# Changing a nanobody against a DUF7344 domain

The target is a DUF7344 domain-containing protein from Haloarcula sp. Atlit-7R.

Target sequence: MIEPEEVAEVPCLPGHLFEVLADVRKRYALYYLQQGDGRGTLTDIADQLVASRATTAAGNETEKKHCHVYTALYHADLPKLADCGLITFDCETGKVTAADKFDAIEPYLHFAQLAEPNDYEQFRGQLNDNE

Starting nanobody, numbered sequentially rather than by an antibody scheme: QVQLQESGGGLVQPGGSLRLSCAASGLTFDIYLFSWYRQAPGKERELVATTISTDSYRQYADSVKGRFTISRDNAKNTVSLQMNSLKPEDTAVYYCNLLTIEDGILFAYWGQGTQVTVSS

Predicted starting complex, target first:
């Protein structure tokens, strides 16, 4: 009995790939991992996503946004990316690591970064509010 | 309204060549990703080649590297796929695909497909 070899099918399938790319949180989570040499944590990804938008938001929204973003990443976004073979997500430790199929979507991430408005540069150069 | 129309498919013998073309109309944006996909009977649609509108970036599926070349003519809003050294396993319907992101929203457009048949 011959099992089919696991191929990078998910990134090659237009339906799954386009669904991932259609979601802003999923795109930016992937960008975060790309900048971090394929490594990150749920909490750091959530912090980065909220911080890149906190420069335009009124005071108390940051904590509520973090909880919402954290919940979406934990329950939906990271599990979906893992099911697609793009990352591994350890929900007990919060560790996120780029998986073997991550490189296969590089041209799509490159395109998406070019198509993002200035938000991607703000995401990378996040304004410092540690003070 | 963005529309994509493929042409150039046909029947060819193994080792032969074909050039596919995809003409795009209705484009209102400058940054987009063109891809060629193919779907053989009973199989899922798979990526063949990709290029981006604003640079020289190109990517190919491993099965076609060295045999297929994607190219683009921005003045004519056309993307082409030169297919050399064709094999029976290249038999499929070939689709042109265009992706863009406007205001954070992904848009995907498909052509109707063109049949390529490689038969000895």

All structures and binding outcomes here are computed predictions, not measurements.

## 1. Positions 50 and 106

The binder changes T to Y at position 50 and L to M at position 106. T50 in CDR2 grazes target P107, and L106 in CDR3 rests against target F18, L21 and A22.

Per the model, the pair probably impairs recognition severely. No reliable pose emerges, so contacts cannot show which change is responsible. The starting design stays.

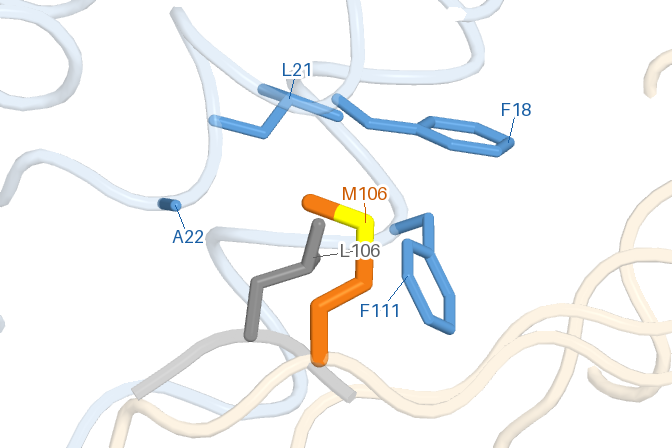
L to M at position 106, with the old side chain gray, the new one orange, and target F18, L21, A22 and F111 blue. These views use one predicted model apiece and draw its polar contacts as dashes; only those that persist from model to model count as bonds in the text.

## 2. Positions 55 and 57

CDR2 changes D to R at position 55 and Y to R at position 57. D55 brushes target H110 and L114, while Y57 hydrogen-bonds to target E106 and lies against P107.

With both arginines, the binder is predicted to hold the target far less firmly. Its placement is uncertain. Arginine could in principle pair with target E106, but losing the tyrosine ring or adding positive charge may cost more.

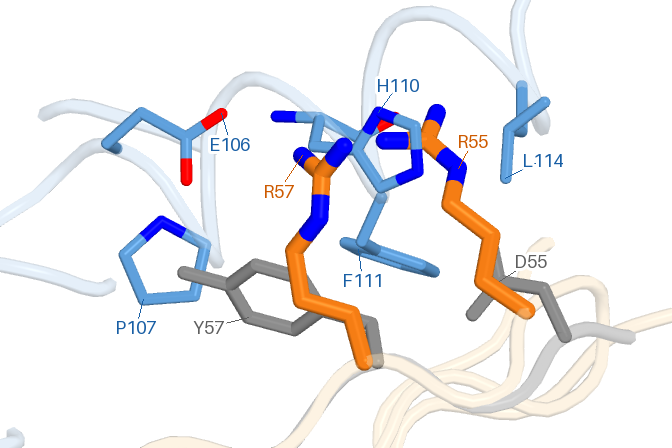
D to R at position 55 and Y to R at position 57, overlaid on the earlier pose near target E106, P107 and H110.

## 3. Positions 33 and 101

The changes are L to P at position 33 in CDR1 and I to F at position 101 in CDR3. Both original residues contact target F111, and I101 also meets target R27 and A112.

For this variant, predicted binding deteriorates sharply, and no dependable pose is found. Proline may distort the backbone, or phenylalanine may crowd target F111.

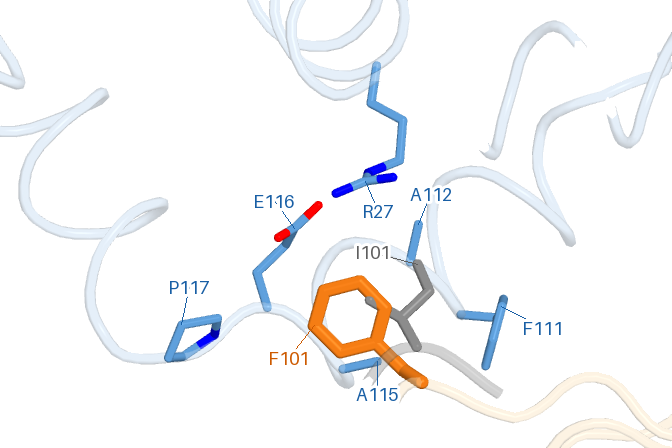
I to F at position 101, overlaid on the earlier pose near target R27, F111 and A112.

## 4. Positions 52 and 55

CDR2 changes I to V at position 52 and D to K at position 55. I52 sits against target H110, F111 and L114, while D55 skims target H110 and L114.

The model suggests that these changes impair recognition. V52 keeps only target F111, and K55 just reaches target H110. Valine, one carbon shorter, probably covers this helix less well, though the charge reversal may also contribute.

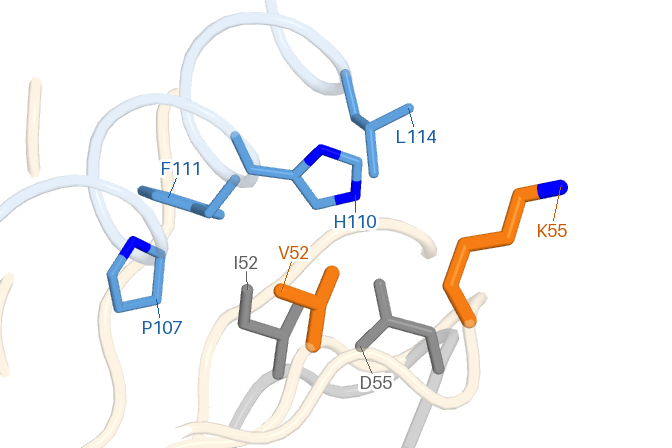
I to V at position 52 and D to K at position 55, beside target H110, F111 and L114.

## 5. Positions 33 and 35

CDR1 changes L to M at position 33 and S to W at position 35. L33 leans on target F111, and S35 lightly touches target Y108.

With these changes, the binder is expected to grip much less firmly. The model cannot place it with confidence. Tryptophan may be too large for the space serine occupies, but its effect cannot be separated from methionine's.

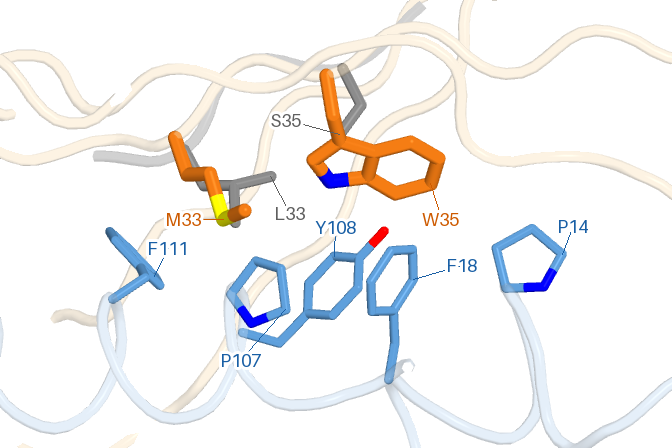
L to M at position 33 and S to W at position 35, beside target F18, Y108 and F111.

## 6. Positions 31 and 101

This design changes I to R at position 31 and I to N at position 101. I31 in CDR1 covers target F111, L114 and A115, and I101 meets target R27, F111 and A112.

Modelled binding deteriorates greatly, leaving no trustworthy pose. Polar side chains are plausibly poor partners for the largely nonpolar surface around target F111.

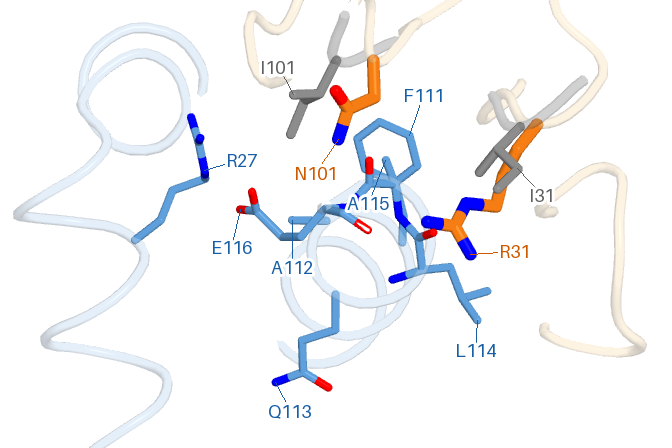
I to R at position 31 and I to N at position 101, overlaid on the earlier pose near target F111, L114 and A115.

## 7. Positions 32 and 106

The changes are Y to H at position 32 and L to F at position 106. Y32 in CDR1 grazes target F111, and L106 contacts target F18, L21 and A22.

Per the model, recognition probably suffers. H32 still grazes target F111, while F106 keeps target L21 but trades F18 and A22 for R27, F111 and A112. Binder I31 loses target L114 and A115, and binder I101 loses target R27. The larger ring may win its contacts at the expense of other residues.

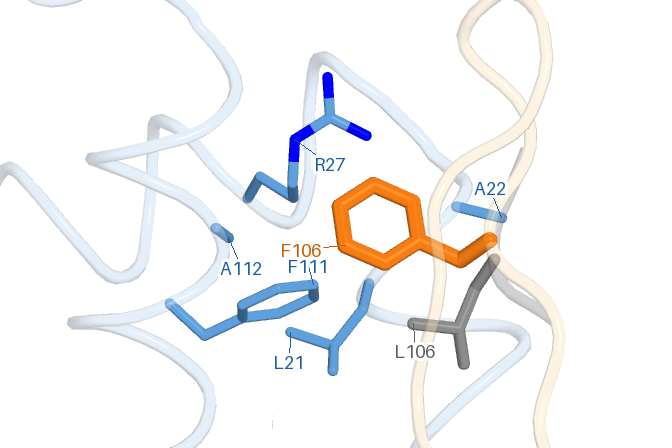
L to F at position 106, with the old binder overlaid on the new pose near target L21, R27, F111 and A112.

## 8. Positions 100 and 107

CDR3 changes T to I at position 100 and F to Y at position 107. T100 brushes target F111, and F107 has no consistent target contact.

With this pair, the binder is predicted to hold the target more firmly. Neither position gains contacts. The pose shifts, separating binder I101 from target R27 and binder L106 from target F18, so the contacts do not explain the gain. Both changes carry forward in the best design so far.

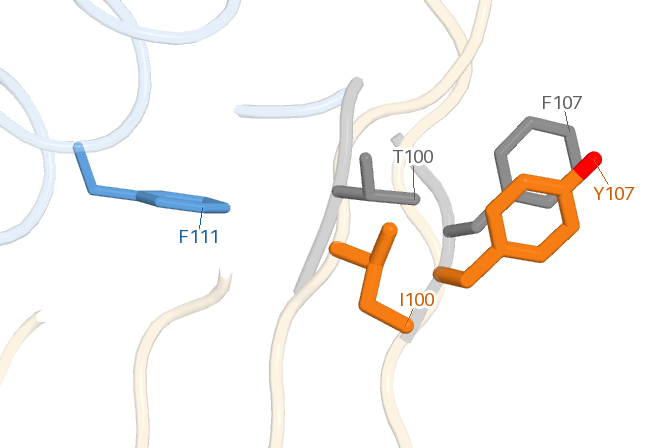
T to I at position 100 and F to Y at position 107, with target F111.

## 9. Positions 54 and 97

The changes are T to I at position 54 in CDR2 and N to W at position 97 in CDR3. T54 skims target L114, and N97 rests on target F18.

For this variant, computed binding deteriorates sharply against the best design so far. I54 still only skims target L114, and W97 meets target Y108 instead of F18. The pose moves, with binder L99 losing target Y108 and framework W110 losing target F18. The bulky tryptophan probably displaces these neighbours.

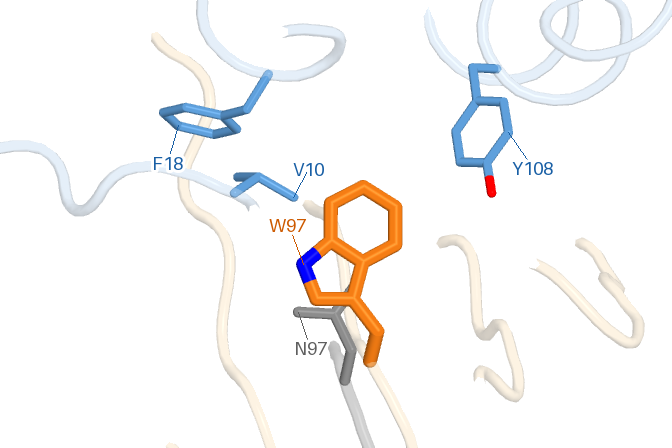
N to W at position 97, with target V10, F18 and Y108.

## 10. Positions 54 and 97 again

T to I at position 54 now accompanies N to D at position 97. The threonine lies at the edge of target L114, and the asparagine against target F18.

The model indicates that this pair impairs recognition. I54 now settles on target L114, but D97 hardly reaches target F18, and binder D62 comes near the like-charged target E5. A charge beside the aromatic ring may be unfavorable. Since design 9 shares I54, aspartate appears less harmful here than tryptophan.

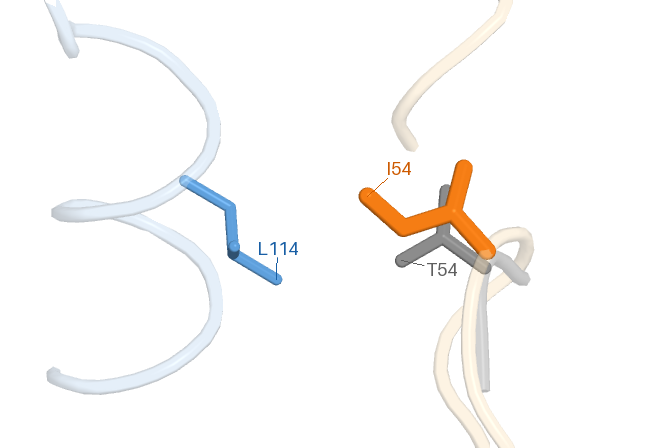
T to I at position 54, beside target L114.

## 11. Positions 101 and 108

CDR3 changes I to L at position 101 and A to D at position 108. In the best design so far, I101 contacts target F111, A112 and A115, and A108 contacts target F18.

With these changes, the binder is expected to hold on more firmly. L101 keeps those partners and adds target R27, D108 stays against target F18, and binder L106 regains that same ring. Leucine's different branching may fit better, although aspartate could share the credit. Both changes carry forward.

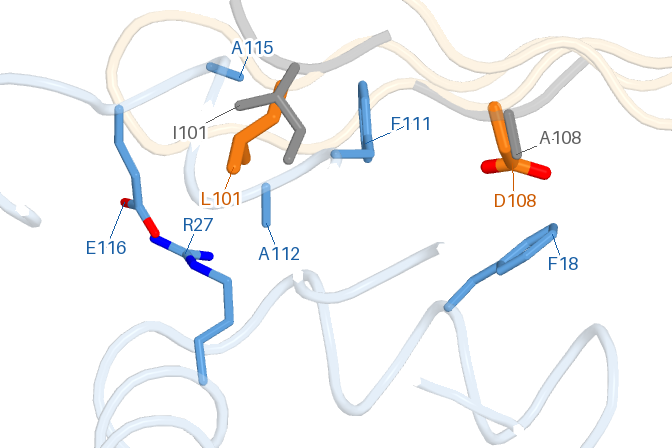
I to L at position 101 and A to D at position 108, with target F18, R27, F111, A112 and A115.

## 12. Positions 32 and 55

The changes are Y to L at position 32 and D to N at position 55. Y32 grazes target F111, and D55 by now hydrogen-bonds to target H110.

Predicted binding falls far below that of the best design so far. L32 keeps the light touch and N55 keeps the hydrogen bond, so the contacts leave the loss unexplained. The tyrosine may support CDR1, or the aspartate's charge may matter.

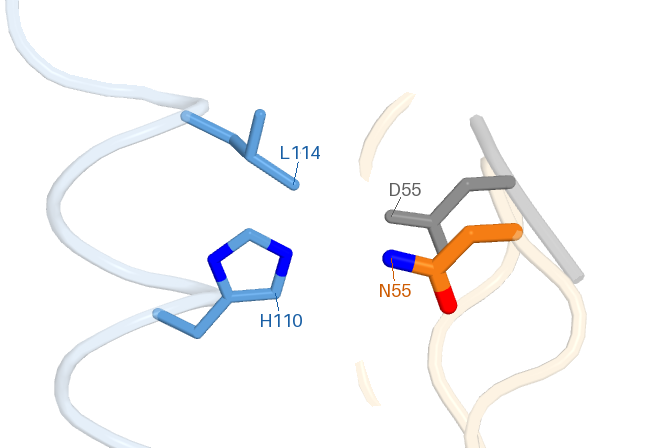
D to N at position 55, with target H110 and L114.

## 13. Positions 52 and 97

This design changes I to V at position 52 and N to E at position 97. I52 lies against target H110 and F111, and N97 against target F18.

Per the model, recognition is probably much impaired. V52 again keeps only target F111, E97 makes no lasting contact, and binder W110 loses target P14 and F18. Both changes may contribute, echoing the reduced coverage in design 4 and the added charge in design 10.

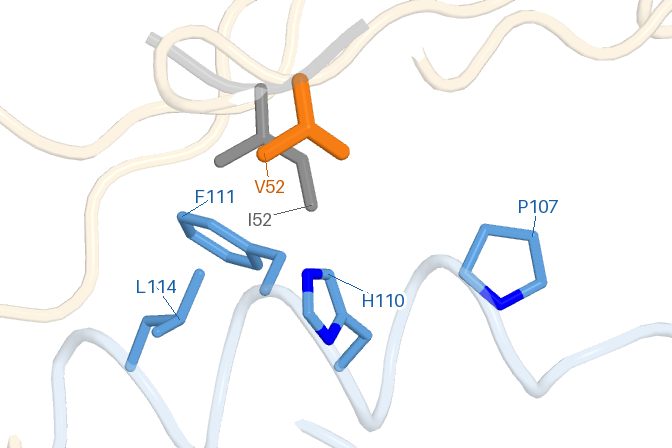
I to V at position 52, with target P107, H110, F111 and L114.

## 14. Positions 100 and 106

CDR3 changes I to D at position 100 and L to P at position 106. I100 brushes target F111, and L106 covers target F18, L21 and A22.

With this pair, the modelled hold is far weaker, and the binder finds no convincing placement. Proline's rigid backbone or the new charge may disturb the shape of CDR3.

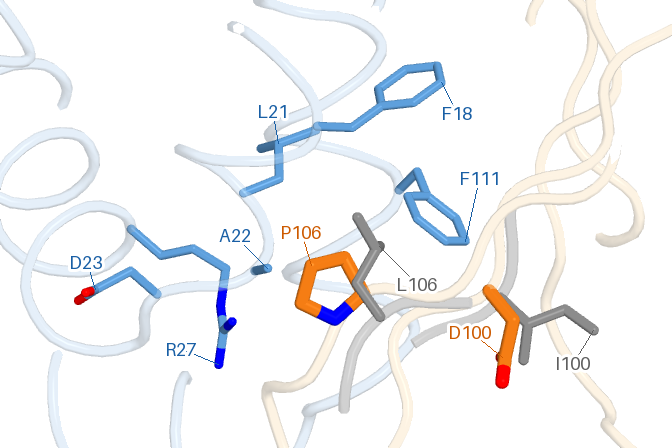
I to D at position 100 and L to P at position 106, overlaid on the earlier pose near target F18, L21, A22 and F111.

## 15. Positions 106 and 108

The changes are L to A at position 106 and D to G at position 108. Both existing residues touch target F18, and L106 also reaches target L21 and A22.

For this variant, expected binding deteriorates greatly. A106 keeps target L21 and A22 but loses F18, which binder G108 only grazes. Binder L101 also loses target R27. The smaller residues probably leave target F18 poorly covered.

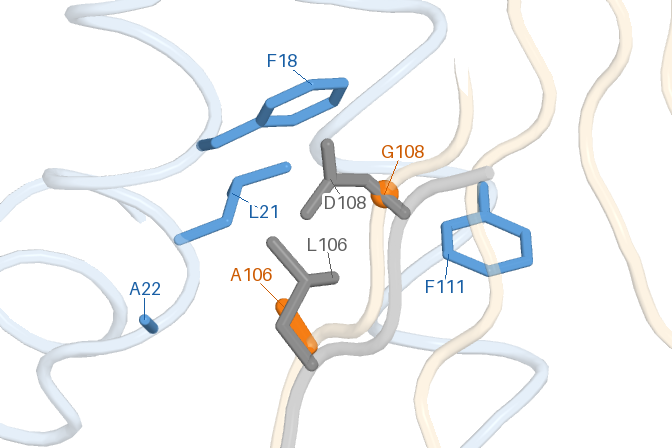
L to A at position 106 and D to G at position 108, with target F18, L21 and A22.

## 16. Positions 100 and 101

CDR3 changes I to V at position 100 and L to G at position 101. I100 skims target F111, while L101 nestles among target R27, F111, A112 and A115.

The model predicts severely impaired recognition. V100 still skims target F111, but G101 scarcely reaches target F111 and A115. The pose shifts, and binder D108 leaves target F18. Removing the leucine side chain likely opens a gap and loosens the loop.

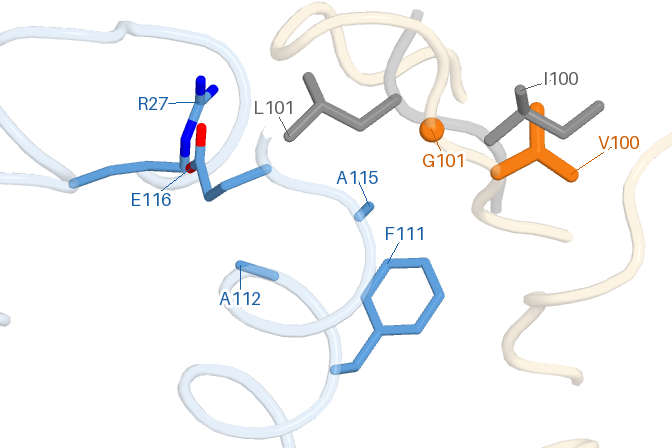
I to V at position 100 and L to G at position 101, with target R27, F111, A112 and A115.

## The best design and what the target wants

Design 11 is the best overall. It combines T to I at position 100, I to L at position 101, F to Y at position 107 and A to D at position 108. Its predicted binding is far better than the starting design's, with moderate confidence in the interface.

Final sequence: QVQLQESGGGLVQPGGSLRLSCAASGLTFDIYLFSWYRQAPGKERELVATTISTDSYRQYADSVKGRFTISRDNAKNTVSLQMNSLKPEDTAVYYCNLLILEDGILYDYWGQGTQVTVSS

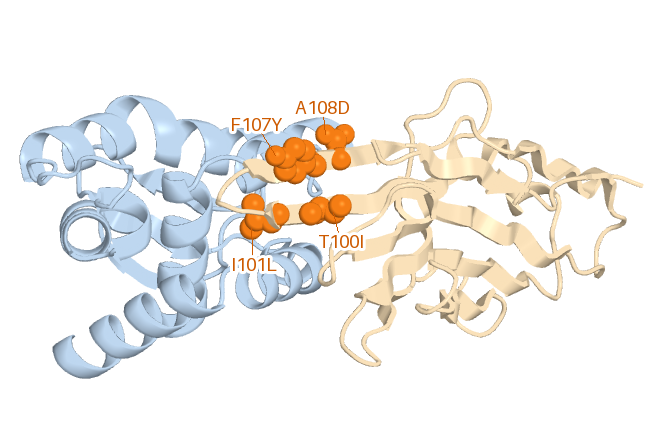
The final complex, with the target pale blue, the binder pale orange and side chains that differ from the start as orange spheres.

The predictions favor medium-sized aliphatic side chains over the target's helical, aromatic surface. Binder I31, L33, I52, L99 and L101 surround target F111, while binder N97, L99, L106, D108 and W110 cover target F18. Hydrogen bonds join binder Y37, D55 and Y57 to target Y108, H110 and E106, respectively.

Because the changes come in pairs, preferences at single positions remain inferences. The model favors leucine at binder positions 101 and 106, isoleucine at 52 and the small, neutral asparagine at 97. Binder Y32, I100 and Y107 appear worth keeping despite little direct contact. The predictions argue against proline at 33 or 106, tryptophan at 35 or 97, acidic residues at 97, positive charges at 31, 55 or 57, and shrinking the side chains that cover target F18 and F111.